The target was Replication factor A protein 3 from Agaricomycetes.

Target sequence: MADHVTPRVNFAQHSKFVGRTVRVAGKVKKTNHDQTLVLECSDGGEILAKMSMEHQVDTAFVELIGQVLEPGVLKVRAVISLSDDMDTKILNYVAELWHDPKYESMF

Starting nanobody, numbered sequentially along the chain: QVQLVESGGGLVRTGGSLRLSCAASGSISGLLIFKWYRQAPGLQREWIATIFPKVPNDYASSVEGRFTGSRENEETVYLYLNNLEPEDTAVYYCEVVLVATLGSYWGQGTQVTVSS

Backbone model:
């Protein structure tokens, strides 16, 4: 149970968090029949997200909460729907803000 | 539970100016990113500006140089519309994105009409 802040990451940032739970927001590029999803992260890189049958993906933009299994692969624990009017510049802004020491107190 | 109220629209002649405002209220936690859109009759909604808390604003090319966004405080922003032309006639909408949740909320819009 994280009473703490699960870090937000973009593609460039996520590989430093192998073994850890992160938040990755992006655009759904493809949903596969084997319960995997390709997420285009806010900085353009793609992550393969391993889903479960209980996860519902019904929006073009989502935030995934999951464990980084290895670079480029996420084991999803939760899916948060985002607005269809979301854009990648906002998503990248919040991911970069998260890791900026100047703004650490905002989280 | 977050409400947005746009205001400042009206009728103005070509070459004129208006100041739109967008005020957020309700259950607000953390930083807010504001976006402005407009929708002319029969057209799709068009993004025109994004007002960030701590970095320069972003503008659509169609309005850059004529429209300027500013933040009065954490919950209120303005959009200054200058050198208005009849094609700027539209309902102008504000959207807010909560940084903490990435949740988004919309206002009901304010009408801007630019006459010849």

All structures and outcomes here were computed, and none was measured by experiment.

## Val99 to Ala

The first mutant changed Val99 to Ala in the binder's CDR3. The valine had packed against target Val94 and Phe107, while its backbone hydrogen-bonded to target Arg8. The variant's engagement with the target likely remained steady, and the starting design stayed the baseline. Alanine kept the hydrogen bond but lost the packing, suggesting that the extra side-chain bulk contributed little.

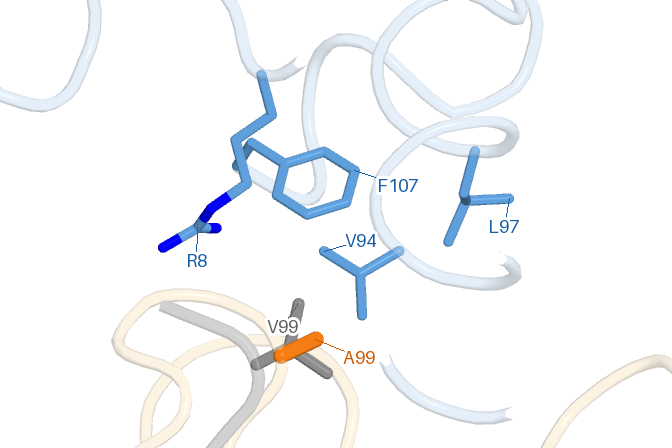
Val99 to Ala near target Arg8, Val94, Leu97 and Phe107, with the old side chain gray, the new one orange and the target's residues blue. Throughout, dashed lines are the polar contacts of just the one model drawn; the description keeps to bonds found in a majority of the models.

## Phe52 to Tyr

In CDR2, Phe52 lay against Lys89, Ile90 and Tyr93 on a target helix. Looking at Phe52 to Tyr, the predicted binding verdict was neutral, so the baseline stood. Tyrosine packed only on Tyr93. Binder Lys54 reached target Met106, and binder Lys35 lost its hydrogen bond to the backbone of target Asp85. These shifts may have balanced out.

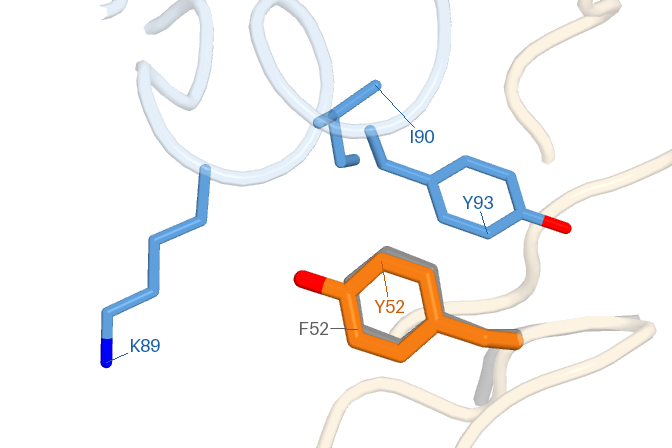
Phe52 to Tyr beside target Lys89, Ile90 and Tyr93.

## Lys35 to Asn

Besides bonding to the Asp85 backbone, Lys35 in CDR1 formed a salt bridge with target Asp87 and packed on Ile90. With Lys35 to Asn applied, binding was expected to stay flat, and the mutation was not kept.

Asparagine hydrogen-bonded to Asp87. Binder Trp47 and Thr50 picked up target Lys89, the latter through a hydrogen bond, while binder Asp58 lost its salt bridge to that lysine and Phe52 left Ile90. The rearranged polar network apparently compensated for the missing charge.

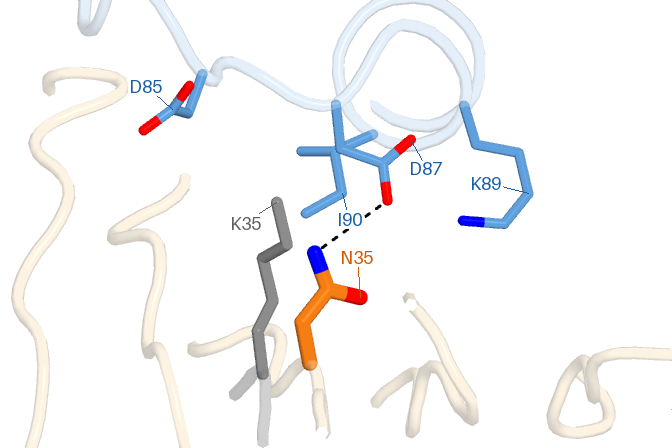
Lys35 to Asn with target Asp85, Asp87, Lys89 and Ile90.

## Lys35 to Tyr and Glu95 to Thr

This mutant paired Lys35 to Tyr with Glu95 to Thr. The lysine contacted target Asp85, Asp87 and Ile90, whereas the CDR3 glutamate only grazed Ser83 and Asp85. Where both mutations were made, modelled affinity slipped, and the pair was dropped.

Tyr35 kept only the Ile90 packing, and Thr95 made no stable contact. Leaving the target's acidic loop without a polar partner at position 35 may have been costly, but the mutations were not separated.

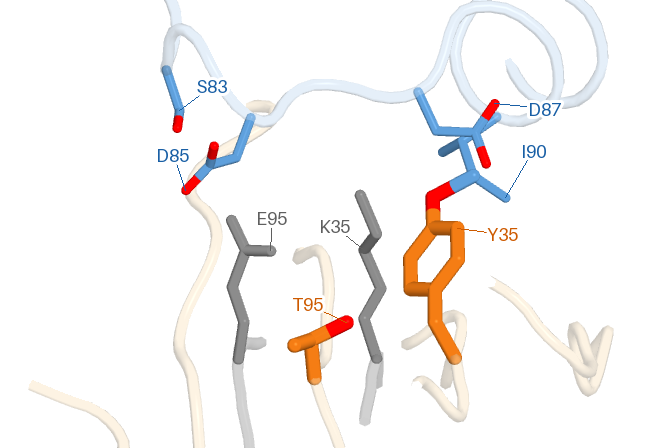
Lys35 to Tyr and Glu95 to Thr near target Ser83, Asp85, Asp87 and Ile90.

## Asp58 to Asn

Asp58 in CDR2 packed against target Lys89 and formed a salt bridge with it. The Asp58 to Asn variant was predicted to bind far worse and was discarded. The neutral amide scarcely reached Lys89, and binder Lys35 lost its bond to the Asp85 backbone, although binder Leu31 gained target Leu97. The Lys35 to Asn mutant had lost the same salt bridge and backbone bond without penalty, so these contacts did not explain so large a drop.

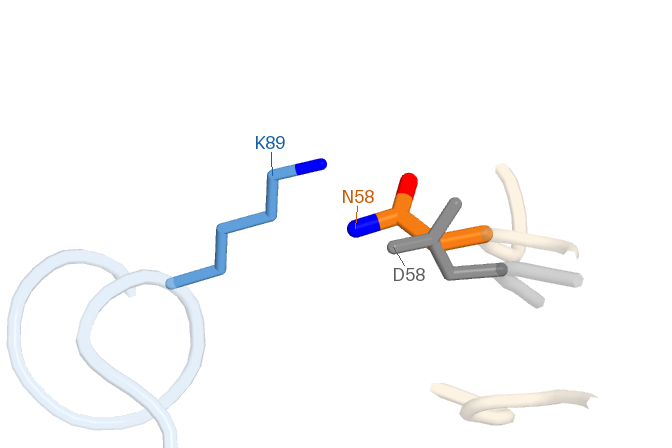
Asp58 to Asn opposite target Lys89.

## Thr50 to Asn and Asp58 to Pro

Thr50 to Asn and Asp58 to Pro were made together in CDR2. The threonine had brushed target Ile90, and the aspartate had paired with Lys89. This variant's engagement likely faded sharply, leaving the baseline unchanged.

Asn50 only skimmed target Asp87, Lys89 and Ile90, Pro58 had no lasting contact, and binder Lys35 again lost its bond to Asp85. Proline may have strained the local backbone, though neither mutation could be blamed individually.

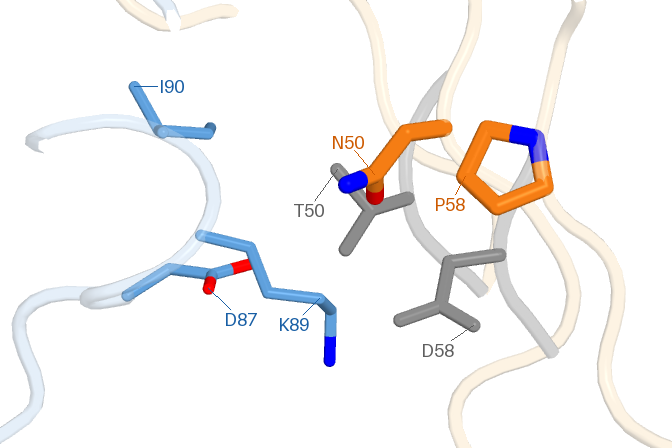
Thr50 to Asn and Asp58 to Pro with target Asp87, Lys89 and Ile90.

## Lys54 to Asp

Lys54 in CDR2 rested against Tyr103 in a target loop. For Lys54 to Asp, the computed binding verdict was favorable, and this mutant became the baseline. Aspartate kept the packing and hydrogen-bonded to target Tyr93 and Tyr103, while binder Thr50 settled onto Ile90. Tyrosine hydroxyls are good donors to a carboxylate, but shedding a long, positively charged side chain may also have helped.

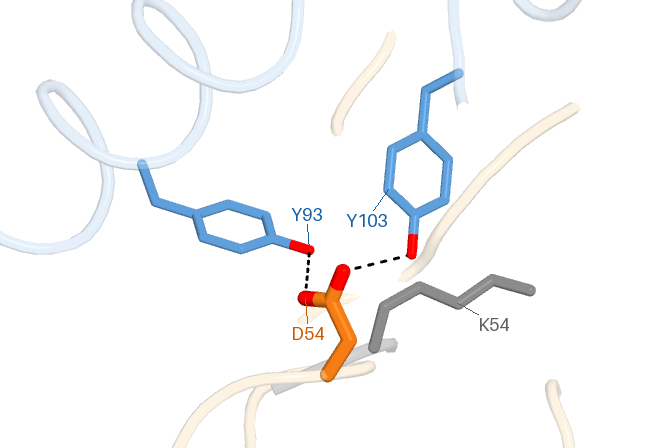
Lys54 to Asp with target Tyr93 and Tyr103.

## Phe52 to Tyr and Ser104 to Thr

Phe52 to Tyr was now combined with Ser104 to Thr in CDR3. The phenylalanine packed on target Ile90 and Tyr93, and the serine lightly touched Ser83. With both applied, predicted binding went up, and both joined Asp54 in the baseline.

Tyr52 packed on Tyr93, and Thr104 grazed target Ser83 and Met86. Binder Asp58 stopped packing on Lys89, and binder Glu95 approached the like-charged target Asp85. These contacts offered no clear reason for the gain. Tyr52 alone had been neutral, but on a different baseline, so the credit could not be assigned.

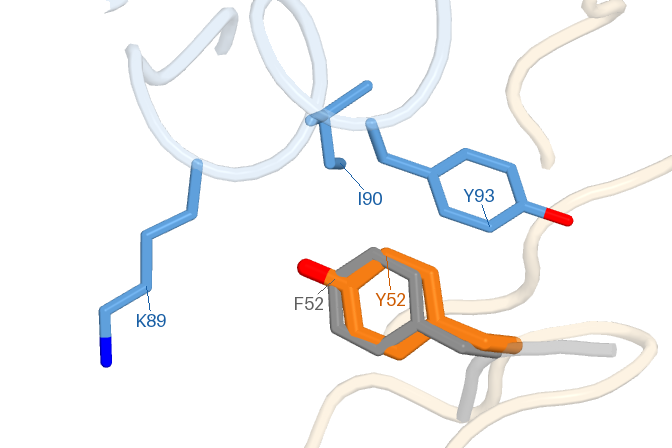
Phe52 to Tyr near target Lys89, Ile90 and Tyr93.

## Asp58 to Ser

Asp58 still held its salt bridge to target Lys89. Where Asp58 to Ser was made, modelled affinity was preserved, and the baseline kept aspartate. Serine made only glancing contact with the lysine. The salt bridge therefore seemed dispensable here, and the earlier penalty for asparagine may have been specific to that residue or that baseline.

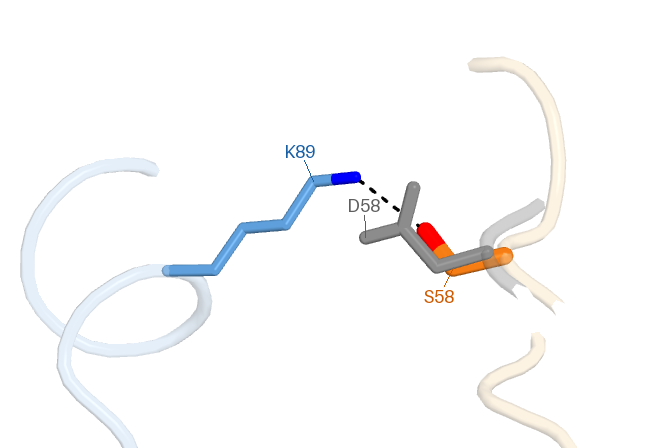
Asp58 to Ser opposite target Lys89.

## Asp54 to Leu

Binder Asp54 hydrogen-bonded to and packed against target Tyr93 and Tyr103. The Asp54 to Leu variant was predicted to bind about as well and was not adopted. Leucine packed on target Leu97, Tyr103 and Met106, while binder Lys35 lost its Asp85 bond and Thr50 left Ile90. Hydrophobic packing apparently substituted for hydrogen bonding at a site that offered both.

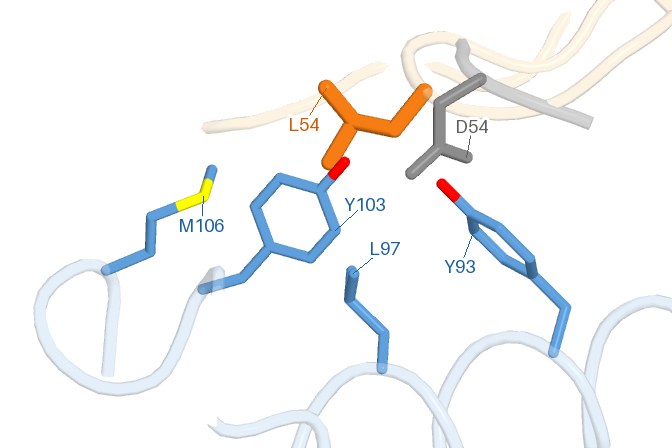
Asp54 to Leu among target Tyr93, Leu97, Tyr103 and Met106.

## Leu31 to Tyr

Leu31 in CDR1 leaned on target Met106. With Leu31 to Tyr, engagement likely held steady, and leucine stayed. Tyrosine packed on target Ser105 and Met106 and made a backbone-to-backbone hydrogen bond with Met106, while binder Asp58 packed on Lys89 again. The cost of accommodating the ring may have offset these gains.

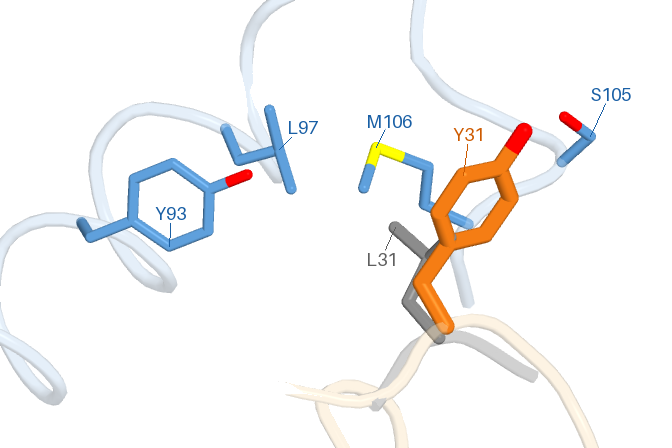
Leu31 to Tyr near target Tyr93, Leu97, Ser105 and Met106.

## Leu31 to Gly

Leu31 to Gly removed the side chain that packed on target Met106. The predicted binding verdict was favorable, and Gly31 was carried into the baseline.

Glycine made the backbone hydrogen bond with Met106, and binder Pro53 and Val99 now packed on that methionine. Binder Asp58 regained its Lys89 packing, while binder Leu102 lost target Arg8. Since tyrosine had made the same bond without benefit, glycine probably helped by leaving room for the neighboring loops to close around Met106.

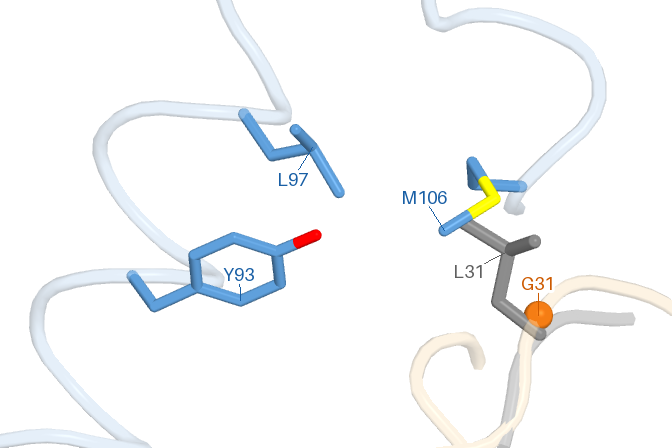
Leu31 to Gly near target Tyr93, Leu97 and Met106.

## Gly31 to Asn

Gly31 to Asn put a side chain back on the residue whose backbone bonded to target Met106. With it applied, computed binding went down, so glycine was retained. Asparagine kept the bond and packed on Met106, but binder framework residue Arg45 lost its salt bridge to target Asp85. A side chain here may have nudged the binder enough to disturb the other end of the interface.

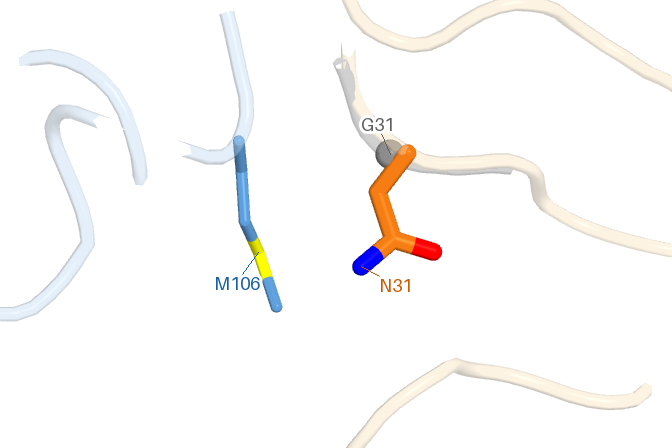
Gly31 to Asn beside target Met106.

## Tyr52 to His

In the current baseline, binder Tyr52 packed on target Ile90 and Tyr93. Where Tyr52 to His was made, predicted affinity slipped, and tyrosine stayed. Histidine hardly reached either residue, and the bridge from binder Arg45 to target Asp85 was lost. Its smaller, more polar ring probably covered this hydrophobic patch less well than phenylalanine or tyrosine.

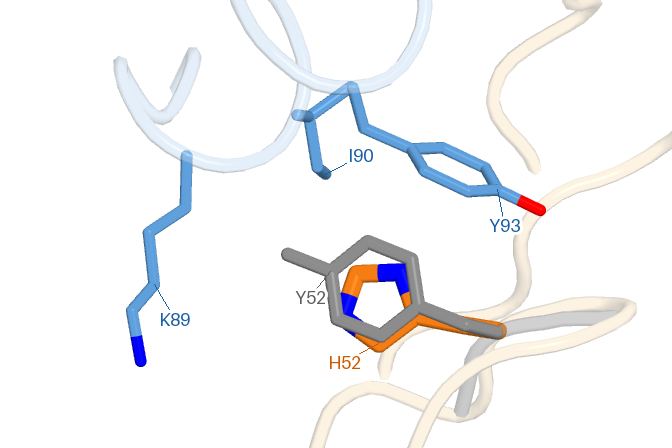
Tyr52 to His beside target Lys89, Ile90 and Tyr93.

## Asp58 to Arg

Asp58 to Arg reversed the charge of the residue that packed on and salt-bridged target Lys89. The variant was expected to bind about as well, and the baseline was unchanged. Arginine packed on Lys89 despite their like charges and formed a salt bridge with target Asp87, which binder Lys35 gave up. One ion pair seemed to have replaced another.

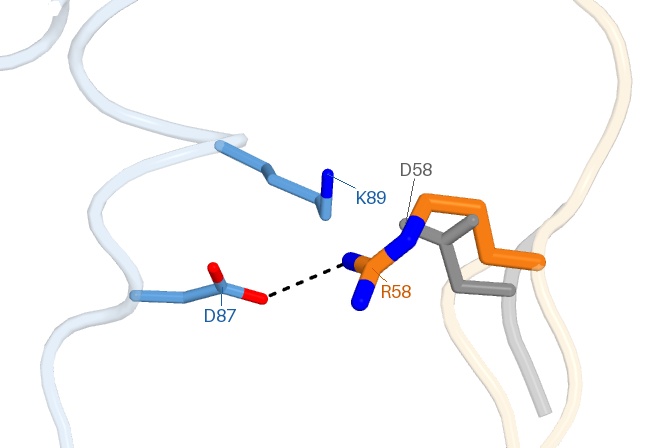
Asp58 to Arg with target Asp87 and Lys89.

## Thr104 to Trp

Binder Thr104 now packed on target Ser83. With Thr104 to Trp, engagement likely stayed level, and threonine was kept. Tryptophan spread across target Ser81, Leu82 and Ser83. Binder Glu95 gained a hydrogen bond to Ser83, and binder Val97 reached target Met86. The contacts did not explain why this wider coverage brought no predicted gain.

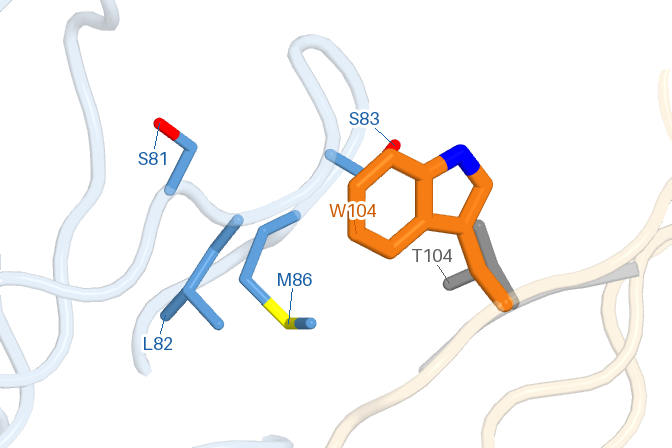
Thr104 to Trp with target Ser81, Leu82, Ser83 and Met86.

## The resulting design

The best design carried Leu31 to Gly, Phe52 to Tyr, Lys54 to Asp and Ser104 to Thr. It was predicted to bind far better than the starting nanobody, with a confidently modelled interface.

Final sequence: QVQLVESGGGLVRTGGSLRLSCAASGSISGGLIFKWYRQAPGLQREWIATIYPDVPNDYASSVEGRFTGSRENEETVYLYLNNLEPEDTAVYYCEVVLVATLGTYWGQGTQVTVSS

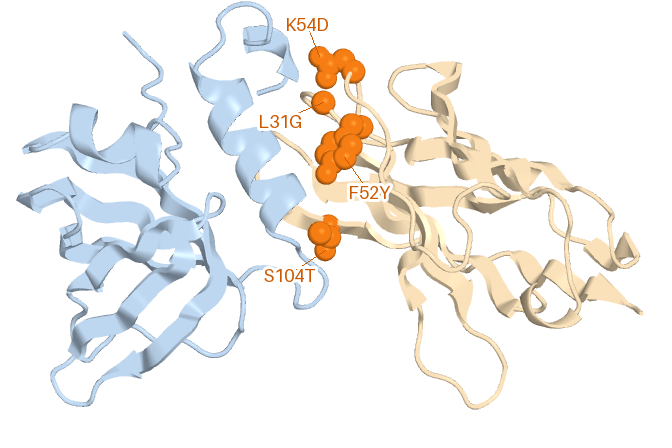
The final complex, with the target pale blue, the binder pale orange and the side chains that differ from the start as orange spheres.

## What the predictions favored

The modelled interface centered on the target helix bearing Ile90, Tyr93 and Val94, covered by binder Ile33, Tyr52, Pro53, Val55, Val97, Val99 and Leu102. The backbone at binder positions 99 and 100 held target Arg8, while binder Lys35 and Arg45 met the acidic loop at Asp85 and Asp87. Many of these positions were never varied.

The predictions favored glycine at binder position 31, allowing a close approach to target Met106, and tyrosine or phenylalanine at 52. At 54 they preferred aspartate to lysine, with leucine comparable to aspartate. Position 35 accepted lysine or asparagine, both able to bond to the acidic loop, and 58 accepted aspartate, serine or arginine. Extra bulk at 99 or 104 brought no predicted benefit.

The mutations to avoid were asparagine at 31 or 58, histidine at 52, and the pairs Tyr35 with Thr95 and Asn50 with Pro58.